# Substitutions in a Minibinder Against a GntR Family Regulator

One leucine of the target offers a binder both a hydrophobic side chain to pack against and a backbone available for hydrogen bonding. It lies in a helix of a GntR family transcriptional regulator from Alteromadonales, paired here with a helical minibinder of 84 residues. All structures and binding effects are computational predictions, and none is measured by experiment.

Target sequence: MTFSEHGVNMSPLINDDNSIYSRILNDIANSIFISGDRLVTTALAKKYNTSITPVREALKQLQGEGFVTVAPNSGARVAKFEYTTMRDVLEILQLLEPYLMEWFVNEHTAEDYQQLTELVEQMETADDLTFRQLDTLFHWNMYKVHYNQNAVNLWRKNRLTLMAIHSNVSLNSSRIEQSIQEHKEIMQALKERSMKKTLVAMNKHLGSSAQYWSRYIGKVIS

Starting binder sequence: SDEERSAELFRRLSSAMRSILEAGEAGDEKAVEDKYAAAQQAVEDFGSATGNDDLLSQLLVVAQAYRDFALREIRRRRRRRRRR

Modelled complex:
Amino acid sequence: MTFSEHGVNMSPLINDDNSIYSRILNDIANSIFISGDRLVTTALAKKYNTSITPVREALKQLQGEGFVTVAPNSGARVAKFEYTTMRDVLEILQLLEPYLMEWFVNEHTAEDYQQLTELVEQMETADDLTFRQLDTLFHWNMYKVHYNQNAVNLWRKNRLTLMAIHSNVSLNSSRIEQSIQEHKEIMQALKERSMKKTLVAMNKHLGSSAQYWSRYIGKVIS
Amino acid sequence: SDEERSAELFRRLSSAMRSILEAGEAGDEKAVEDKYAAAQQAVEDFGSATGNDDLLSQLLVVAQAYRDFALREIRRRRRRRRRR
């Protein structure tokens, strides 16, 4: 099941592939709806070929999770995130992802490795949106079968929040090129099954990403 | 400054988390528990400086994940040695 004629299939990351909740969240994560955009219930019902009731229920759920704000007379909007929210998300991810990665270093199969290779190959010709989706799937494919599903769910929540924050900001070509090389370094370390090299490569990647987003998002959100 | 203090506290908490894994690599369950307690304190210090209860709660989940992984790896290696 797919959400997108405009990008990479994010369905595995969002557990309820057919719900209106999942469709709205996917469109936020893929920058179809960006921070501050008005989410009109009748327009959403038409867009998703459904009635108003499931749209309202989905918006309430998204509001409770912080992706949407709702006001009585101005309707629903994609949340505007503060810089401190992004900083907090990046800090959580910097601690969580190396932990999740360690399992994958030891446990990945040749098929797992091949799937990641294909994602990195696609990154080389991807535009900004597609690159961000591929980056998210790269990490998801490493973490999704980890035995600690509480940690995986925490990663998923924070990653989706980060994607929603990034909906207003593009990666410049220099950062994309740098990030591709960082992913290739991770791939080489995984091929060697080197825990030390993989952690170094991952920490470098996460640190560079945090530095880039902190510099650029702080200017846009504030 | 508040930003400098927050950054320092984050570095301390990051280091404390890594120490849990190092204790796990050394095969020392008591050290894992001791480093976990230190990491919990580092999270509390960082949380107090930020005033963000949700972030504090998430970081405690991460610290527990580090502890559980370290203990699991120690026990897995002991089982592998017995099979040899």

The leucine is target L95. Binder F10 and M17, on helix 1, rest against it, while Y66, on helix 3, hydrogen-bonds to its backbone. Helix 3 supplies most of the starting interface, from binder L55 against target D88 and I92 to binder R72 against target W103 and Y147. Each trial makes one substitution in the best design so far.

## Trial 1: Q58R

The Q58R variant is predicted to bind far more weakly than the starting design. Binder Q58, on helix 3, lies against target I92 and L154 and hydrogen-bonds to N158. With arginine, no reliable bound arrangement emerges. The longer, charged side chain probably cannot reproduce glutamine's fit.

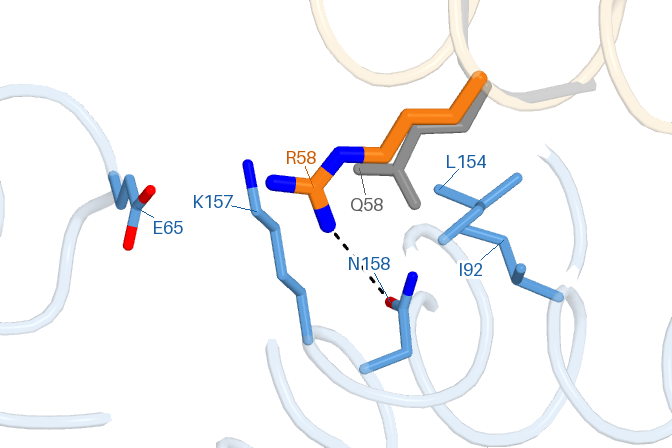
Q58R is shown with the old side chain in gray, the new one in orange, and target residues including I92, L154 and N158 in blue. Each close-up shows one of several predicted models, with close polar atoms joined by dashes; only those that persist from model to model count as bonds in the text.

## Trial 2: D68Y

In the predictions, D68Y appears to compromise binding. Binder D68, on helix 3, only grazes target Y147, yet the tyrosine variant cannot be placed with confidence. So faint a contact does not explain the loss, although a bulky ring may crowd this edge of the interface.

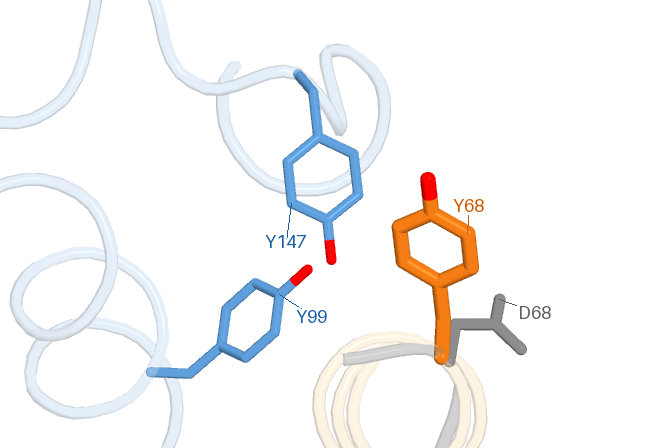
The D68Y variant is laid onto the earlier design's pose beside target Y99 and Y147.

## Trial 3: L21Y

The L21Y variant is expected to bind the target better. Binder L21, on helix 1, scarcely reaches target E102, whereas tyrosine packs against it, presumably because the larger side chain spans the gap. Binder F10 also gains contact with target Q94. L21Y is carried forward.

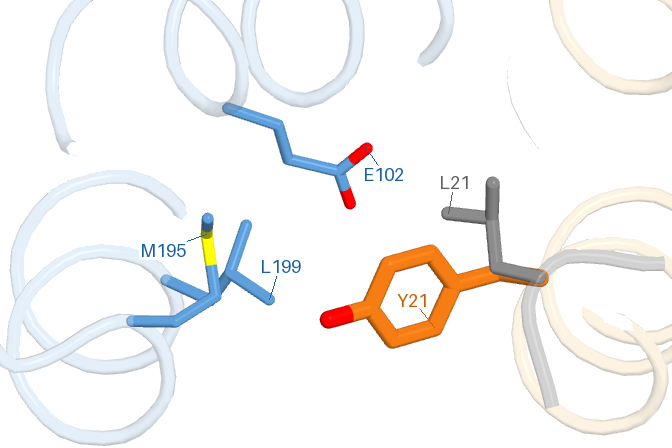
L21Y is shown with target E102, M195 and L199.

## Trial 4: Y21F

Relative to the best design so far, Y21F gives a roughly equivalent binder in the predictions. Either ring packs against target E102, which suggests that the hydroxyl adds little in this design. The binder keeps Y21.

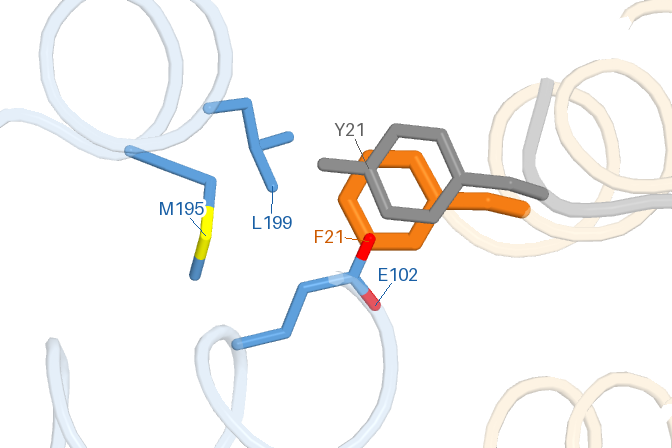
Y21F is shown with target E102, M195 and L199.

## Trial 5: Y66R

The Y66R variant is modelled as a far weaker binder than the best design so far. Binder Y66 hydrogen-bonds to the backbone of target L95 and rests against Y99, but the arginine variant finds no dependable pose. Arginine can donate hydrogen bonds, yet its flexible, charged chain is probably a poor replacement for a ring on this surface.

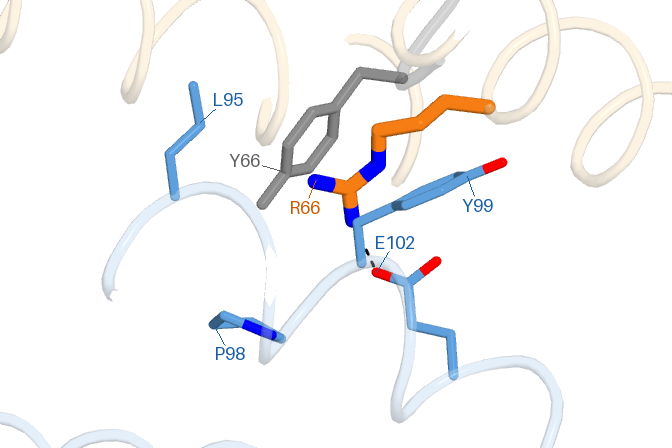
Y66R is shown with target L95, P98, Y99 and E102.

## Trial 6: Y66W

Against the best design so far, the Y66W variant has weaker predicted binding. Tryptophan keeps the hydrogen bond to the target L95 backbone and the packing on Y99, and also touches P98. These contacts do not explain the decline; the larger ring may make them with less favorable geometry.

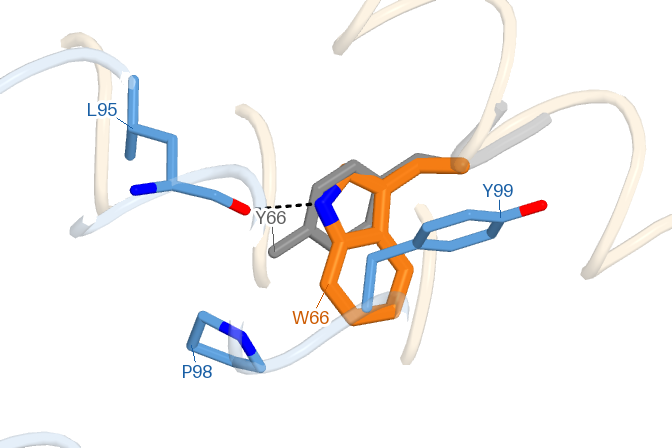
Y66W is shown with target L95, P98 and Y99.

## Trial 7: V61N

V61N appears to compromise computed binding severely. Binder V61, on helix 3, makes a hydrophobic contact with target L154, and the asparagine variant has no well-defined bound position. A likely reason is that an amide pressed against leucine gives up water without finding a hydrogen-bond partner.

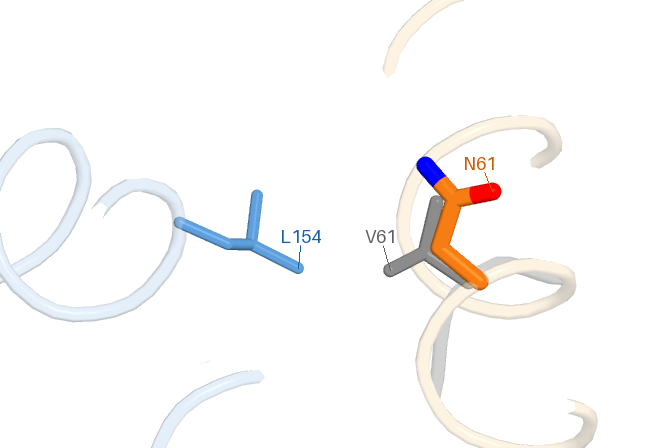
The V61N variant is laid onto the earlier design's pose beside target L154.

## Trial 8: V62I

The V62I variant is predicted to bind the target far better. Binder V62, on helix 3, sits against target L95 and L96. Isoleucine keeps those contacts and extends to target L154, while binder R72 recovers its starting contact with target W103. The extra carbon probably fills space among the leucines without introducing polarity. V62I is carried forward with L21Y.

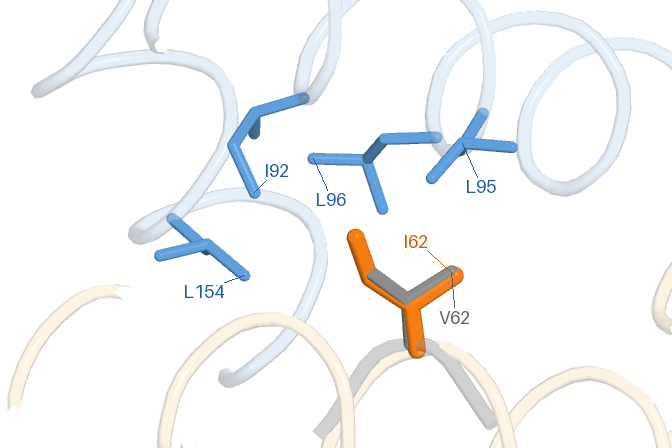
V62I is shown with target I92, L95, L96 and L154.

## Trial 9: Y66L

Relative to the best design so far, Y66L is expected to make a far poorer binder. No reliable pose remains. Leucine is hydrophobic, but it lacks both the hydroxyl that can bond to the target L95 backbone and the ring that meets Y99. Hydrophobicity alone seems insufficient here.

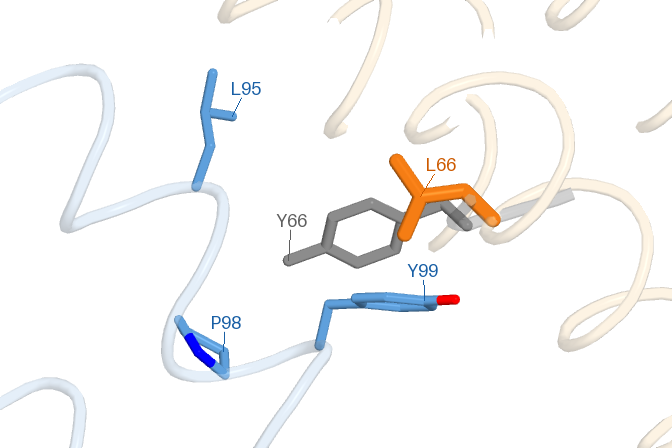
Y66L is shown with target L95, P98 and Y99.

## Trial 10: Y21L

The Y21L variant is computed to be a weaker binder than the best design so far. Restoring the original leucine removes the packing on target E102 and leaves this position without a lasting contact. As in trial 3, the reach of the ring appears useful.

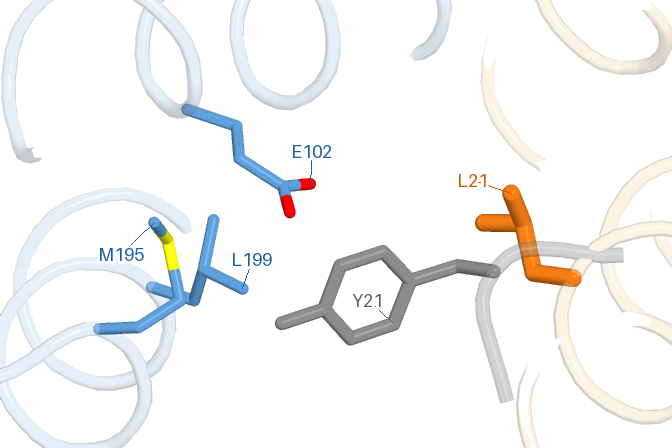
Y21L is shown with target E102, M195 and L199.

## Trial 11: Q58M

Compared with the best design so far, the Q58M variant is predicted to bind far more weakly. Its placement on the target is uncertain. Methionine could suit target I92 and L154, but cannot replace glutamine's hydrogen bond to N158. Together with Q58R, this suggests a need for a neutral polar group at the proper distance.

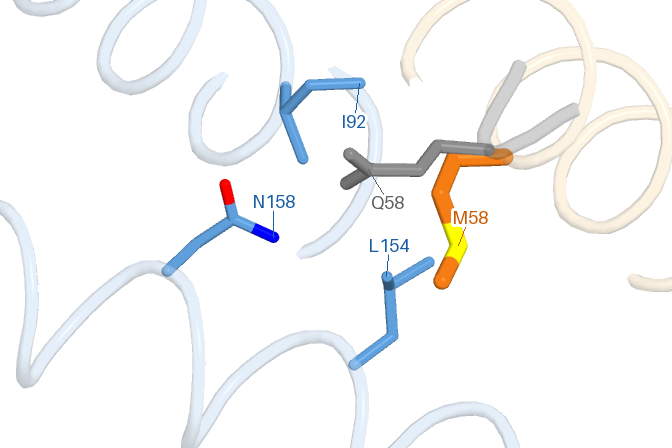
The Q58M variant is laid onto the earlier design's pose beside target I92, L154 and N158.

## Trial 12: E73F

E73F appears to be about neutral for predicted binding. Neither glutamate nor phenylalanine at this helix 3 position holds a steady contact with the target. A salt bridge appears elsewhere, between binder R18 and target E102, without an evident net benefit. The binder keeps E73.

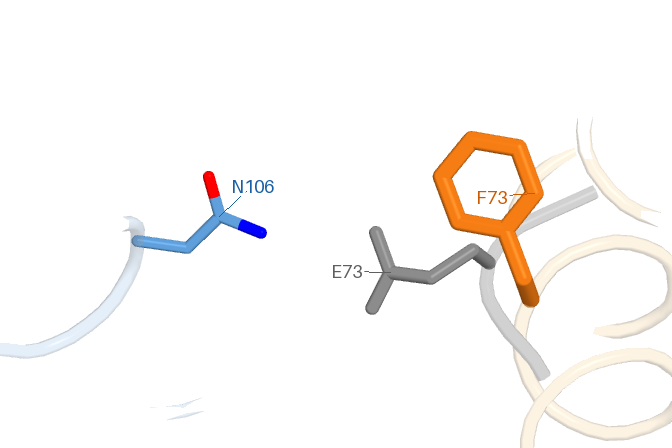
E73F is shown with target N106.

## Trial 13: Y66H

The Y66H variant is expected to bind the target far worse. Histidine retains the hydrogen bond to the target L95 backbone and the packing on Y99. Binder M17 and N52 even regain their starting contacts with target L95 and D88, respectively. The contacts therefore leave the loss unexplained, though a smaller, more polar ring may cover the surface less well.

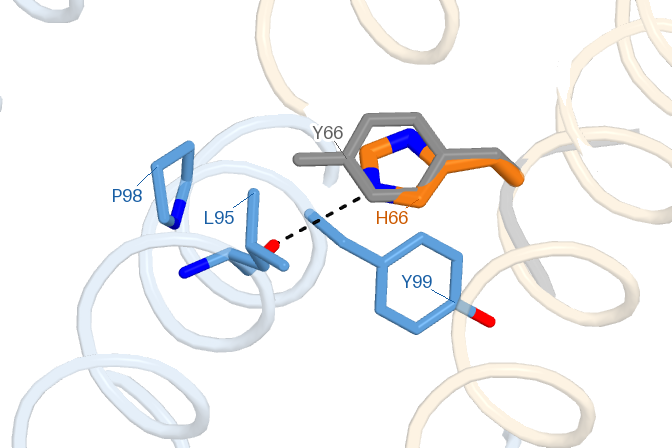
Y66H is shown with target L95, P98 and Y99.

## Trial 14: Y21F

Relative to the best design so far, which now contains I62, Y21F makes a poorer binder in the predictions. Phenylalanine still lies against target E102, but binder R72 loses contact with target W103. The same substitution is about neutral in trial 4, so any advantage of the hydroxyl may depend on the surrounding design.

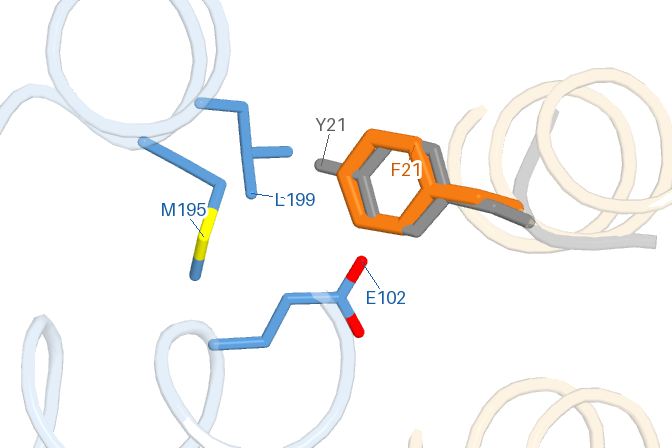
Y21F is shown beside target E102, M195 and L199.

## Trial 15: I62E

The I62E variant is modelled as a far weaker binder than the best design so far. Binder I62 nestles among target L95, L96 and L154, whereas glutamate yields no trustworthy complex. Burying a negative charge among leucines is probably too costly.

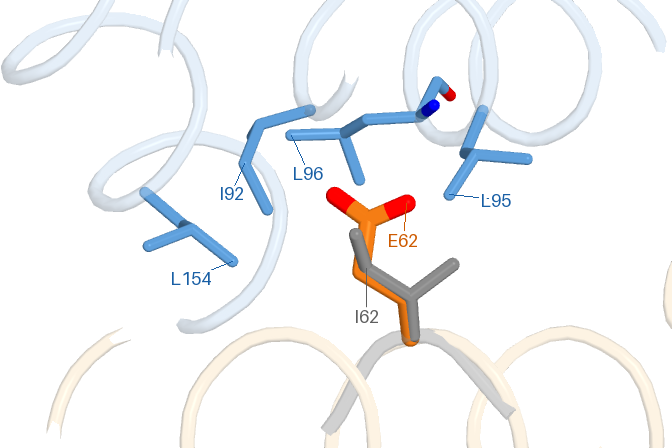
The I62E variant is laid onto the earlier design's pose beside target I92, L95, L96 and L154.

## Trial 16: Y66R

Set against the best design so far, the Y66R variant again has far weaker predicted binding. Tyrosine's contacts with target L95 and Y99 give way to an uncertain pose, as in trial 5. The added packing from binder I62 apparently cannot compensate.

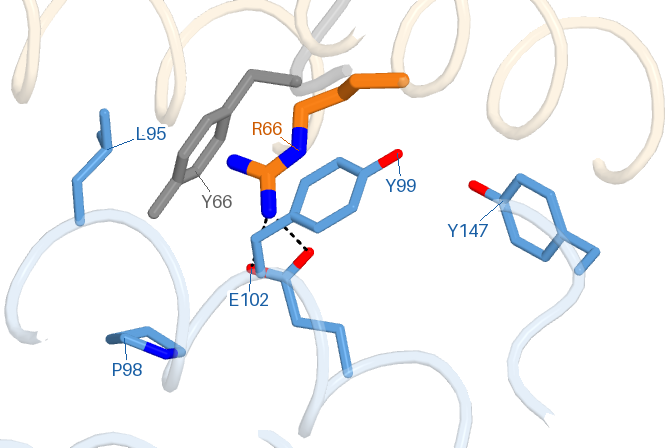
Y66R is shown with target L95, P98, Y99, E102 and Y147.

## Trial 17: T50R

T50R appears to boost computed binding greatly. Binder T50, on helix 2, has no persistent target contact, while arginine forms salt bridges with target D88 and E91 and packs against R87. Target R87 is also positive, but attraction to the acidic pair presumably outweighs that repulsion. Binder M17 again touches target L95, and binder N52 again hydrogen-bonds to target D88. T50R is carried forward.

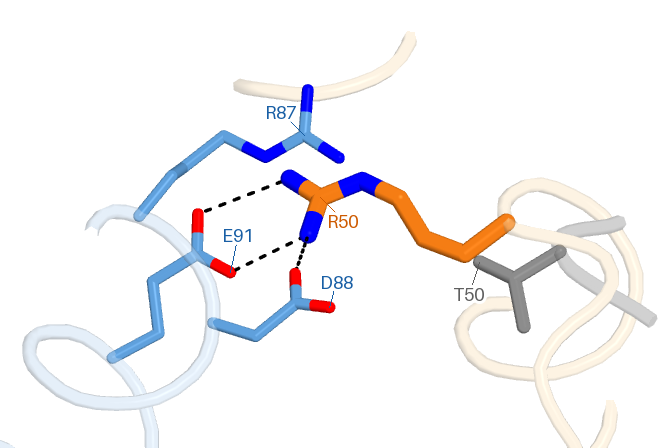
T50R is shown with target R87, D88 and E91.

## Trial 18: I62H

The I62H variant is predicted to bind the target far worse. Isoleucine fits against target L95, L96 and L154, but histidine leaves no convincing bound arrangement. Its flat, polar ring probably mismatches this aliphatic patch, consistent with the result for glutamate.

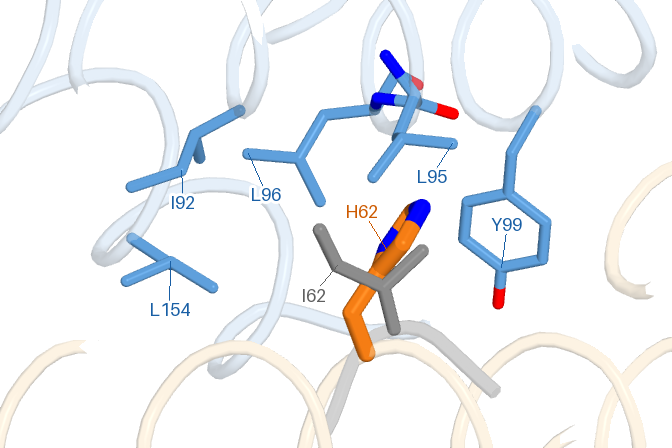
I62H is shown with target I92, L95, L96, Y99 and L154.

## The final design

The best design overall is L21Y/T50R/V62I. It is predicted to bind far better than the start, and its interface is modelled with confidence.

Final binder sequence: SDEERSAELFRRLSSAMRSIYEAGEAGDEKAVEDKYAAAQQAVEDFGSARGNDDLLSQLLVIAQAYRDFALREIRRRRRRRRRR

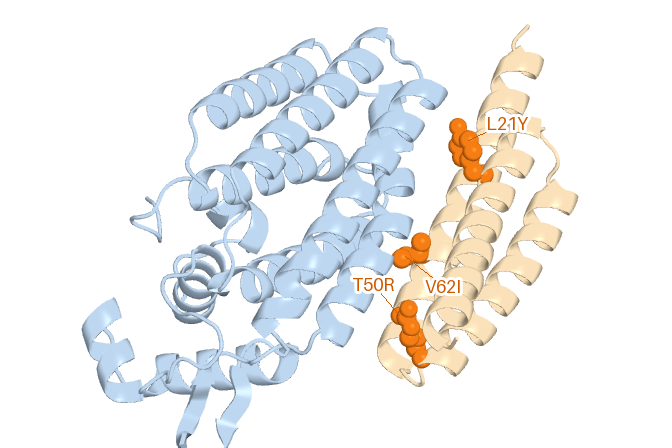
The whole final complex is shown with the target in pale blue, the binder in pale orange, and side chains that differ from the start as orange spheres.

## What this target wants from a binder

The predictions favor a hydrophobic center supplied by binder helix 3. Isoleucine suits position 62, against target L95, L96 and L154, and valine suits position 61, against L154. Beside them sit residues that combine packing with a hydrogen bond: binder Q58, which bonds to target N158, and binder Y66, which bonds to the target L95 backbone. Each is preferred to every replacement tried.

Toward the edges, the predictions favor side chains with reach: arginine at binder position 50 for target D88 and E91, and an aromatic ring, preferably tyrosine, at position 21 for target E102. Binder F10, L13, M17, R18, N52, L55, A65, F69 and R72 also contact the target, but no trial tests them directly.

The predictions disfavor polar or charged replacements at binder positions 61 and 62, loss of the amide at 58, and tyrosine at 68, while phenylalanine at 73 offers no clear gain. At binder position 66, even rings that preserve tyrosine's contacts lower predicted binding, so matching the contacts alone does not ensure an equally good fit.